Client: The target is ribosomal processing cysteine protease Prp, from Bacillota: MIKITIFKDRNGYIERYKVSGHAGYGIKGKDIVCAAVSALAQTTLISLVEVCDLPENKIDYVLDEEKGVLDVTLSKTIDISIRTKTEIVLKTLEVGIKSILEGYPEYITLKYREV

The starting antibody Fv, with VH and VL each numbered sequentially, is: VH: QITLKESGPTLVKPTQTLTLTCTVSGFSVTNRQINWIRQPPGKALEWLGVIWLMDLKRYNAAFMSRLTITKDNSKNQVVLTMNNMDPVDTATYYCARITLVGSEISKYYWGQGTLVTVSS VL: DIQMTQSPSSLSASVGDRVTITCKASQDVVSDLAWYQQKPGKAPKLLIYDATNRLTGVPDRFSGSGYGTDFTFTISSLQPEDIATYFCQQYGFRSETFGQGTKLEIK

Predicted structure:
């Protein structure tokens, strides 16, 4: 079971996302879902920096490919011109995860937490 | 315990290439961003560049034509290469993990620095 | 690039004095400003992040204030061990920049 947690602040902005449990490739159907989630989650992280110009030192991430963990936290304070872009990218991640969940509900879960 | 340690030559001649190695203990360089920062004697700190996820890199525009940052994951090291050294490049060079976000700000770590002198 | 202008460039004060150092950004960095202490021959030590937040273990006499472009670092009662150079750093944009520093000495 691949677990995705999206953490929103009191204003509804996404400040953190965590993906875990996508280790154990070779299970039929799970390999495709693991690959899709991994590509989406890592592309989101890269895009926050390379597309949105969020400074690398204002983002913290943990990537453990053996355990299948990606945990990404953004700074609580972000310039409005950057935040407009990062919110689009993070909402795109949310849309993508929901689309995968709709097609493969037995392989992933999506939870929300408030920060 | 997390440590970063810079190593390499302390003296280079003008036009030579500088290669410095940051050896990391306590975390994997594949999992975190590592910055290179320098400080000329008596002057401000200058950010040189960063290497992070999937060996993605960003360099200070003032140095990007001469600067390469790479990782050696098997040795848990980050390597700075700077071509065409000049006496104005004399500085203490630091590698650092600097993350100014989240609840654990104590995750900020600098190496002790290594002084590199560029002279004839 | 965002320029960080620090004042004064040097300062001499007595033990027990209140010390104030300012940092001005050339554009709005909100609260993305850090203050570092650097002693001769040592790496910088982070004291304050997000303009006002003191790191765990940093003495209460160190404080920061400000928002936007104008930032202040204060030592409420100078101690002999506070002899150092102090730097500000902006990190709100990908062109991370440091102030030129303020050298603090004891009279």
């Amino acid at each position: 079971m691949i677990k995705i947690t999206i953490f929103k602040d009191r204003n509804g902005y996404i400040e953190r996302y965590k993906v875990s449990g996508h280790a154990g490739y070779g299970i039929k159907g799970k390999d495709i879902v693991c690959a899709a989630v991994s590509a989406l989650a890592q592309t989101t992280l890269i895009s926050l920096v390379e597309v949105c110009d969020l400074p690398e030192n204002k983002i913290d991430y943990v990537l453990d490919e053996e355990k299948g963990v990606l945990d990404v936290t953004l700074s609580k304070t972000i310039d409005i011109s950057i935040r407009t872009k990062t919110e689009i990218v993070l909402k795109t991640l949310e849309v993508g995860i929901k689309s995968i969940l709709e097609g493969y509900p037995e392989y992933i879960t999506l939870k929300y937490r408030e920060v | 315990q997390i440590t970063l340690k810079e190593s390499g030559p302390t003296l280079v001649k003008p036009t030579q290439t500088l290669t410095l190695t940051c050896t990391v203990s306590g975390f994997s360089v594949t999992n975190r961003q590592i910055n290179w920062i320098r400080q000329p004697p008596g002057k401000a700190l200058e950010w040189l560049g960063v290497i992070w996820l999937m060996d993605l890199k960003r360099y200070n525009a003032a140095f990007m034509s001469r600067l390469t940052i790479t990782k050696d994951n098997s040795k848990n090291q980050v390597v700075l290469t700077m071509n065409n050294m000049d006496p104005v490049d004399t500085a203490t060079y630091y590698c650092a993990r600097i993350t100014l976000v989240g609840s654990e700000i104590s995750k900020y770590y600098w190496g002790q620095g290594t002084l590199v002198t560029v002279s004839s | 690039d965002i320029q960080m202008t620090q004042s004064p460039s040097s300062l001499s004060a007595s033990v027990g004095d209140r010390v104030t150092i300012t940092c001005k950004a050339s554009q709005d960095v909100v609260s993305d400003l850090a203050w570092y202490q650097q002693k001769p021959g040592k790496a910088p030590k982070l004291l304050i992040y997000d303009a006002t937040n003191r790191l765990t273990g940093v003495p209460d006499r160190f404080s920061g204030s400000g928002y936007g472009t104008d930032f202040t670092f204060t030592i409420s009662s100078l101690q002999p061990e506070d002899i150092a150079t102090y730097f500000c750093q902006q990190y709100g944009f990908r062109s991370e920049t440091f102030g030129q520093g303020t050298k603090l000495e004891i009279k």

Consultant: All the structures and changes in binding we discuss are computed, not measured.

Client: What does VH Met54 to Leu do in CDR-H2?

Consultant: Predicted affinity is about the same, so the starting sequence remains the working design. Methionine rests against Ile46 on a target helix, while leucine only grazes target Gln42 and Ile46, suggesting that this packing matters little.

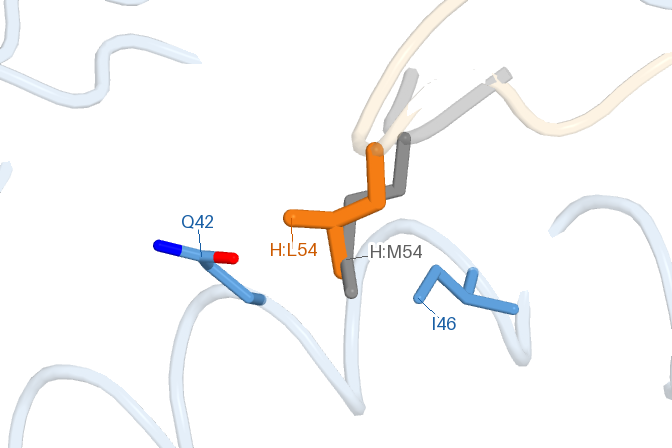
VH Met54 to Leu near target Gln42 and Ile46, with the old side chain gray, the new one orange and target residues blue. Only one of the repeated predictions is pictured each time, with dashes for its possible hydrogen bonds; a bond that most other predictions lack is treated as absent in the text.

Client: And VH Gln33 to Glu in CDR-H1, with VH Thr99 to Tyr in CDR-H3?

Consultant: Predicted affinity falls. Glutamine hydrogen-bonds to the backbone of target Glu56 and Ile59, and threonine lies against target Asp60. The mutant cannot be placed reliably, but added negative charge or bulk may suit this acidic patch poorly.

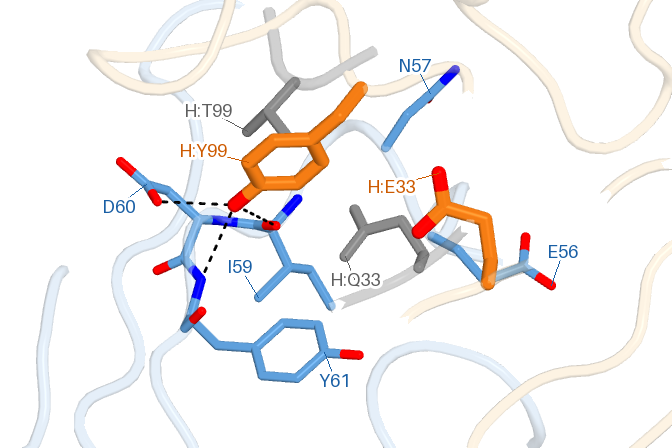
VH Gln33 to Glu and Thr99 to Tyr near target Glu56, Ile59 and Asp60.

Client: What about VH Val50 to Ala and Trp52 to Leu in CDR-H2?

Consultant: That brings a large predicted loss. Valine touches target Glu56, and tryptophan covers target Leu45, Ile46, Val49 and Tyr61. The new contacts are uncertain, though smaller side chains probably leave that hydrophobic patch poorly covered.

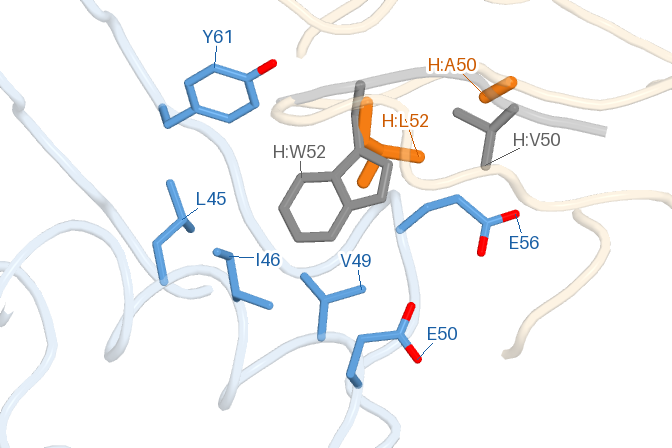
VH Val50 to Ala and Trp52 to Leu near target Leu45, Ile46, Val49, Glu56 and Tyr61.

Client: How does VH Leu56 to Asp with VH Val101 to Ala fare?

Consultant: Predicted affinity is lower. In CDR-H2, packing on target Ile46 gives way to a probably repulsive approach to target Glu50. In CDR-H3, alanine loses valine's contacts with target Asp60 and Leu74. Either substitution could be responsible.

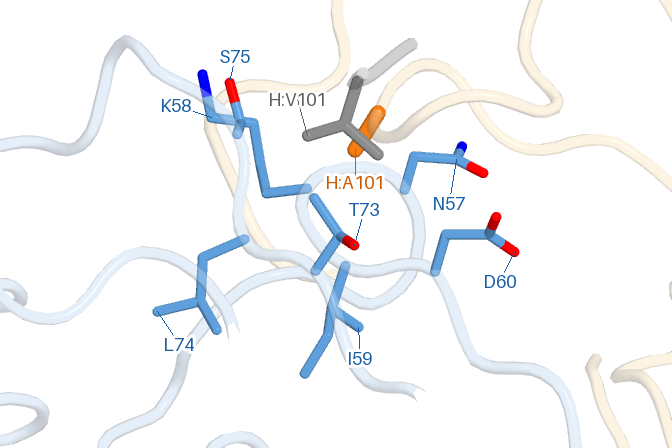
VH Val101 to Ala near target Lys58, Ile59, Asp60, Leu74 and Ser75.

Client: And VH Leu100 to Thr in CDR-H3?

Consultant: Predicted affinity holds roughly steady, and leucine stays. Both residues make a backbone-to-backbone hydrogen bond with target Asn57, which may explain the tolerance. Threonine's additional bond to that backbone brings no evident benefit.

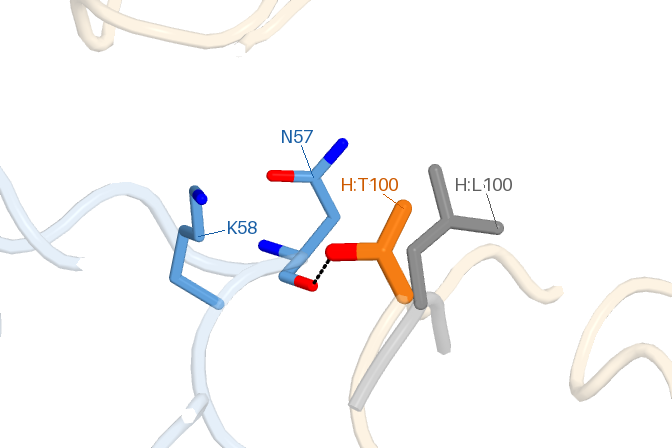
VH Leu100 to Thr beside target Asn57 and Lys58.

Client: What happens with VH Asn35 to Tyr in CDR-H1 and VL Gly92 to Pro in CDR-L3?

Consultant: The calculation strongly disfavors them. Asparagine has no steady target contact, and glycine only brushes target Pro55, Lys58 and Ile82. Those contacts don't explain the loss, and the mutant has no dependable pose; crowding or loop distortion is possible.

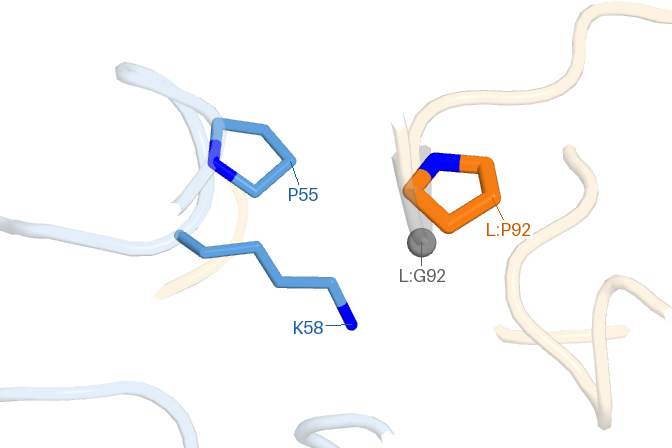
VL Gly92 to Pro near target Pro55 and Lys58.

Client: What about VH Arg32 to Ile in CDR-H1?

Consultant: There is a predicted loss. Arginine's side chain hydrogen-bonds to the backbone of target Tyr61, whereas isoleucine bonds to that residue only through its own backbone. New salt bridges from VH Arg97 and Lys107 to target Asp60 apparently cannot compensate.

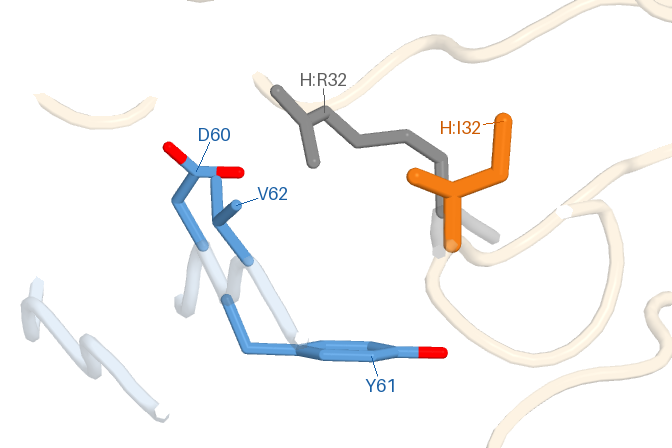
VH Arg32 to Ile beside target Asp60, Tyr61 and Val62.

Client: And VL Phe93 to Glu with VL Arg94 to Trp, in CDR-L3?

Consultant: Predicted affinity falls sharply. Phenylalanine meets target Asp79, while arginine forms salt bridges with target Glu50, Asp53 and Glu56. No trustworthy pose emerges, but removing a positive charge and adding a negative one probably mismatches this acidic surface.

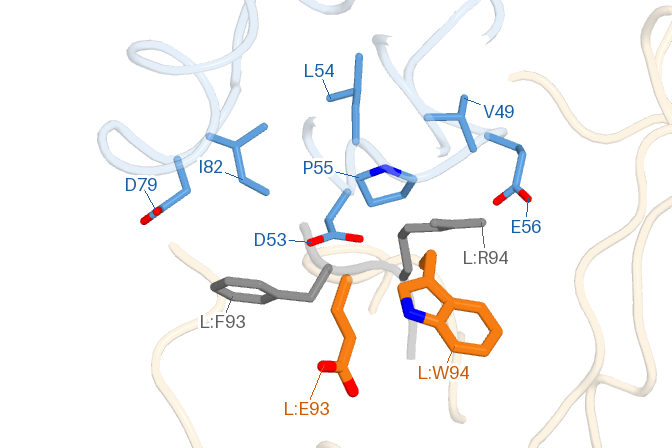
VL Phe93 to Glu and Arg94 to Trp near target Asp53, Glu56 and Asp79.

Client: How about VH Arg32 to Lys?

Consultant: Predicted affinity rises, and lysine enters the working design. It keeps the hydrogen bond to the backbone of target Tyr61 and adds a salt bridge to Asp60 on the same strand. Lysine may position its charge better than arginine, while isoleucine offers none.

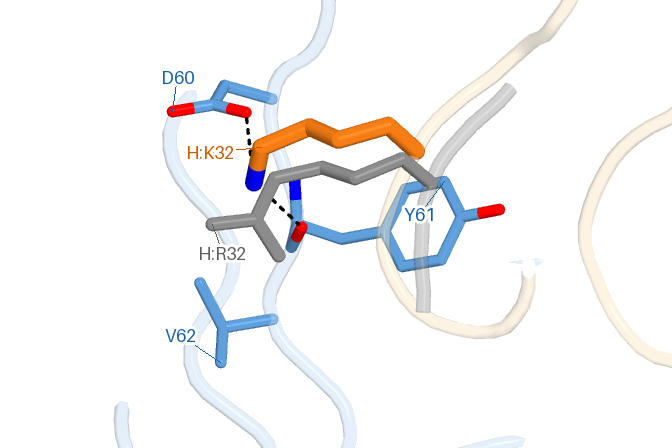
VH Arg32 to Lys beside target Asp60, Tyr61 and Val62.

Client: What comes of VH Gln33 to Phe, plus VL Asp32 to Tyr in CDR-L1?

Consultant: A predicted gain, and both carry forward. Phenylalanine exchanges glutamine's hydrogen bonds for packing across target Glu56, Ile59 and Tyr61. Tyrosine gives up a salt bridge to target Lys58 but lies against target Pro55, Lys58, Asp79 and Ile82, hydrogen-bonding to the Asp79 backbone. Broader packing plausibly outweighs the lost polar contacts, though neither substitution can be credited alone.

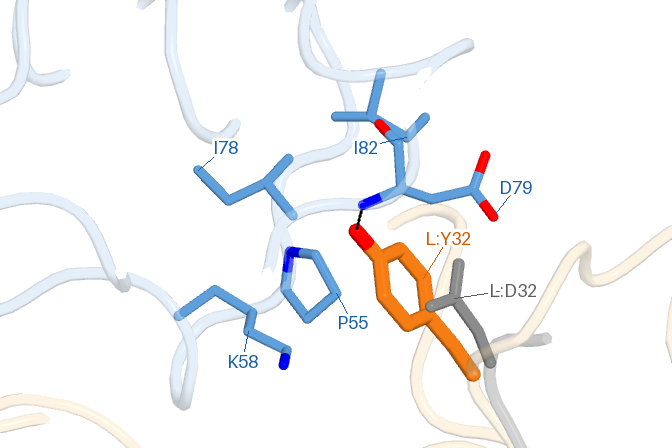
VL Asp32 to Tyr near target Pro55, Lys58, Asp79 and Ile82, with the old binder overlaid on the new pose.

Client: And VH Asn31 to Met in CDR-H1, with VH Val101 to Met?

Consultant: This mutant is disfavored by the calculation. VH Met31 still touches target Val62 but loses the hydrogen bond to the backbone of target Leu63. VH Met101 reaches more of the target, including Thr73 through Ser75, yet the extra contact may not repay that lost bond.

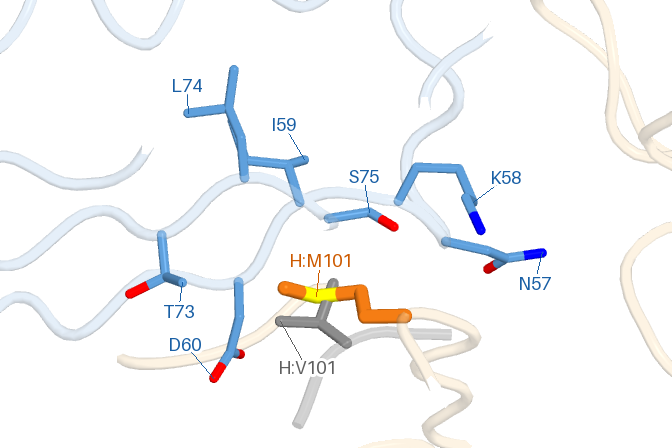
VH Val101 to Met near target Lys58, Asp60, Thr73 and Ser75.

Client: What about VH Leu56 to Arg, with VH Ser103 to Asp in CDR-H3?

Consultant: Predicted affinity is higher, and both join the working design. Arginine preserves the packing on target Ile46 and pairs with target Glu50, where aspartate meets a like charge. VH Asp103 forms a salt bridge with target Lys76, whereas serine has no stable contact. Charge matching probably helps, but the individual contributions are unknown.

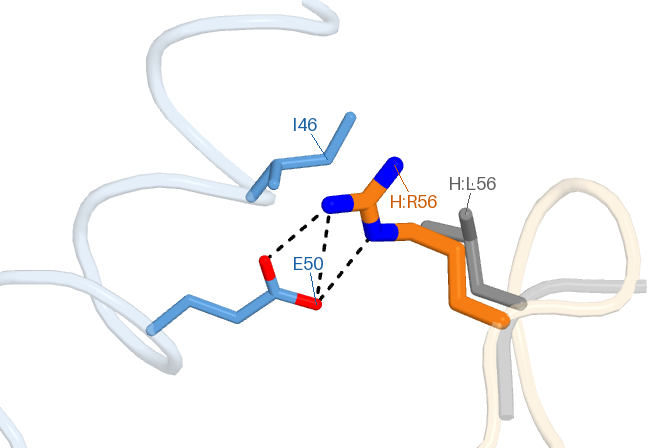
VH Leu56 to Arg beside target Ile46 and Glu50.

Client: And VH Ile105 to Gly in CDR-H3?

Consultant: Predicted affinity is essentially unchanged, so isoleucine stays. Neither residue steadily touches the target, which may explain the indifference, although some contacts rearrange elsewhere.

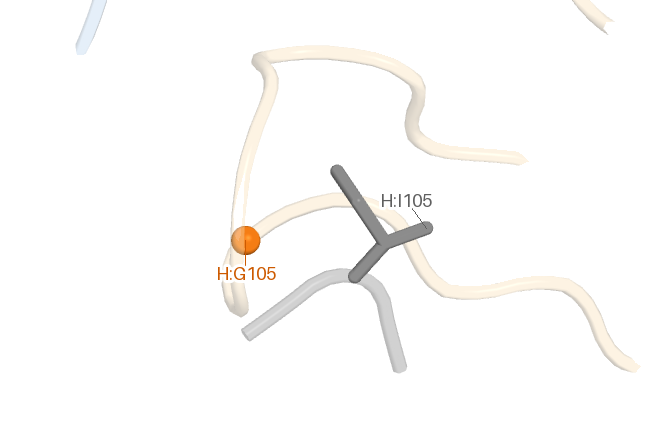
VH Ile105 to Gly, with the old binder overlaid on the new pose and no target residue close enough to draw.

Client: What does VL Arg94 to Ile do?

Consultant: It lowers predicted affinity. In the working design, arginine lies against target Glu50 and Asp53, without its earlier salt bridges. Isoleucine loses that contact, and the bridge from VH Arg58 to target Glu56 also disappears. A long, positive side chain seems better suited here.

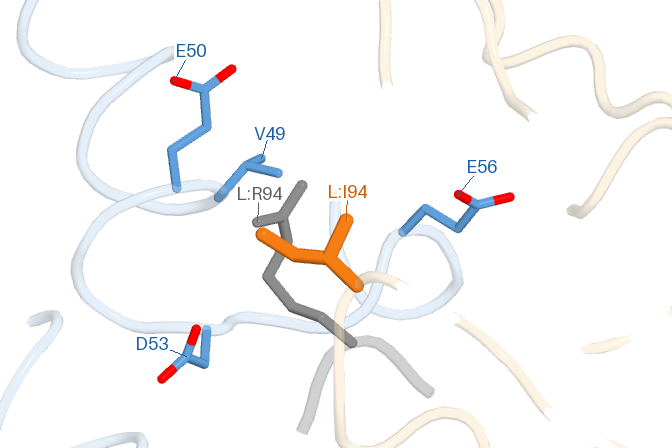
VL Arg94 to Ile near target Val49, Glu50, Asp53 and Glu56.

Client: How about VH Phe33 to His with VH Leu100 to Asp?

Consultant: The pair gives a predicted loss. Histidine retains contact with target Glu56 but not Ile59 or Tyr61. Aspartate keeps the backbone bond to target Asn57 and trades packing on target Lys58 for a salt bridge. Reduced nonpolar contact at either position could be the cause.

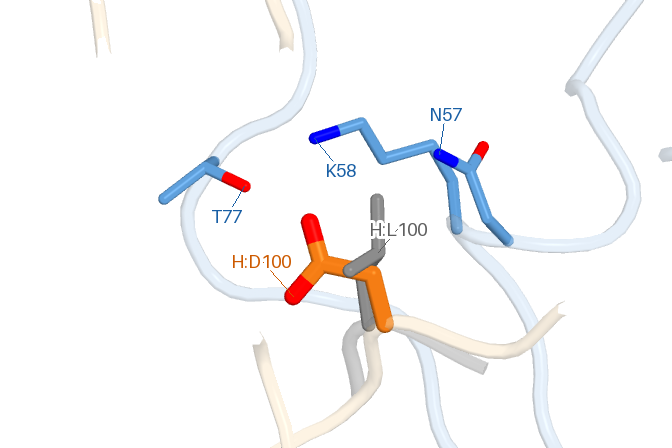
VH Leu100 to Asp near target Asn57, Lys58 and Thr77.

Client: And VH Phe33 to Lys, with VL Asp50 to Leu in CDR-L2?

Consultant: Predicted affinity falls. Lysine gains a salt bridge to target Glu56 and hydrogen bonds to the target backbone, but leucine forfeits aspartate's bridge to target Lys58 and hydrogen bond to target Thr77. The pose also shifts, breaking the backbone bond between VH Leu100 and target Asn57, so the cause is hard to assign.

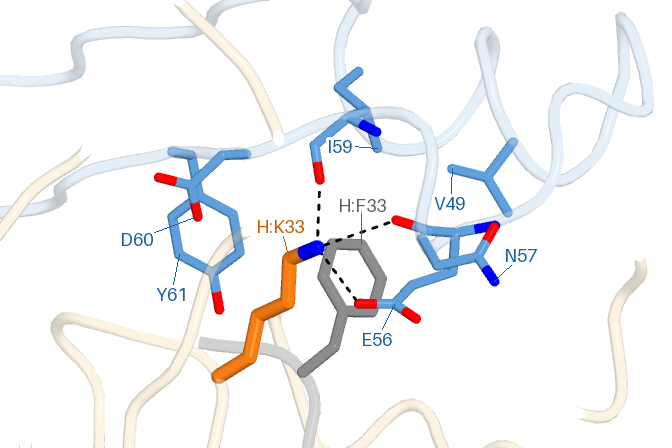
VH Phe33 to Lys near target Glu56, Ile59 and Tyr61.

Client: Which design is best overall?

Consultant: The one combining VH Arg32 to Lys, Gln33 to Phe, Leu56 to Arg and Ser103 to Asp with VL Asp32 to Tyr. Its predicted affinity is far higher than the starting design's, and its interface is modelled confidently.

Its sequence is: VH: QITLKESGPTLVKPTQTLTLTCTVSGFSVTNKFINWIRQPPGKALEWLGVIWLMDRKRYNAAFMSRLTITKDNSKNQVVLTMNNMDPVDTATYYCARITLVGDEISKYYWGQGTLVTVSS VL: DIQMTQSPSSLSASVGDRVTITCKASQDVVSYLAWYQQKPGKAPKLLIYDATNRLTGVPDRFSGSGYGTDFTFTISSLQPEDIATYFCQQYGFRSETFGQGTKLEIK

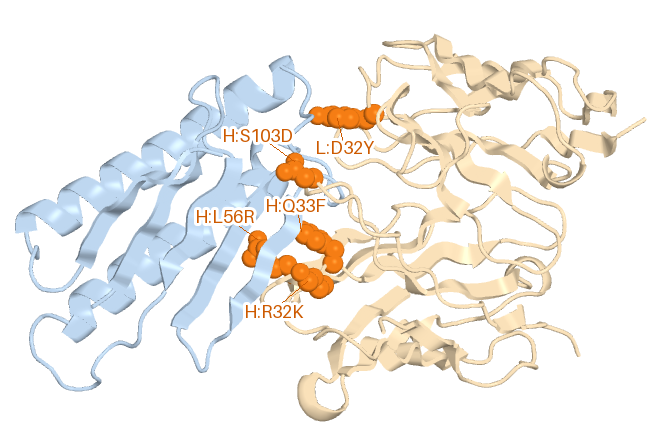
The whole final complex, with the target pale blue, the binder pale orange and side chains that differ from the start as orange spheres.

Client: So what does this target want from a binder?

Consultant: The predictions favor aromatic packing surrounded by matched charges. VH Trp52 and Leu53 cover the hydrophobic patch around target Leu45, Ile46 and Tyr61, VH Phe33 extends that cover to target Ile59, and VL Tyr32 lies against target Pro55 and Ile82.

They favor positive side chains facing the target's acids: VH Lys32 at Asp60, VH Arg56 at Glu50, VH Arg58 at Glu56 and VL Arg94 near Asp53. Conversely, VH Asp103 and VL Asp50 meet target Lys76 and Lys58, respectively. VH Asn31 and the backbone of VH Leu100 add hydrogen bonds to the target backbone. Only the preferences at VH 32 and VL 94 rest on single substitutions; the others are inferred from pairs or contacts.

The calculation disfavors mutants that shrink the aromatic contacts, put acids beside target acids, or replace polar anchors with aliphatic side chains. An added salt bridge alone does not ensure a predicted gain.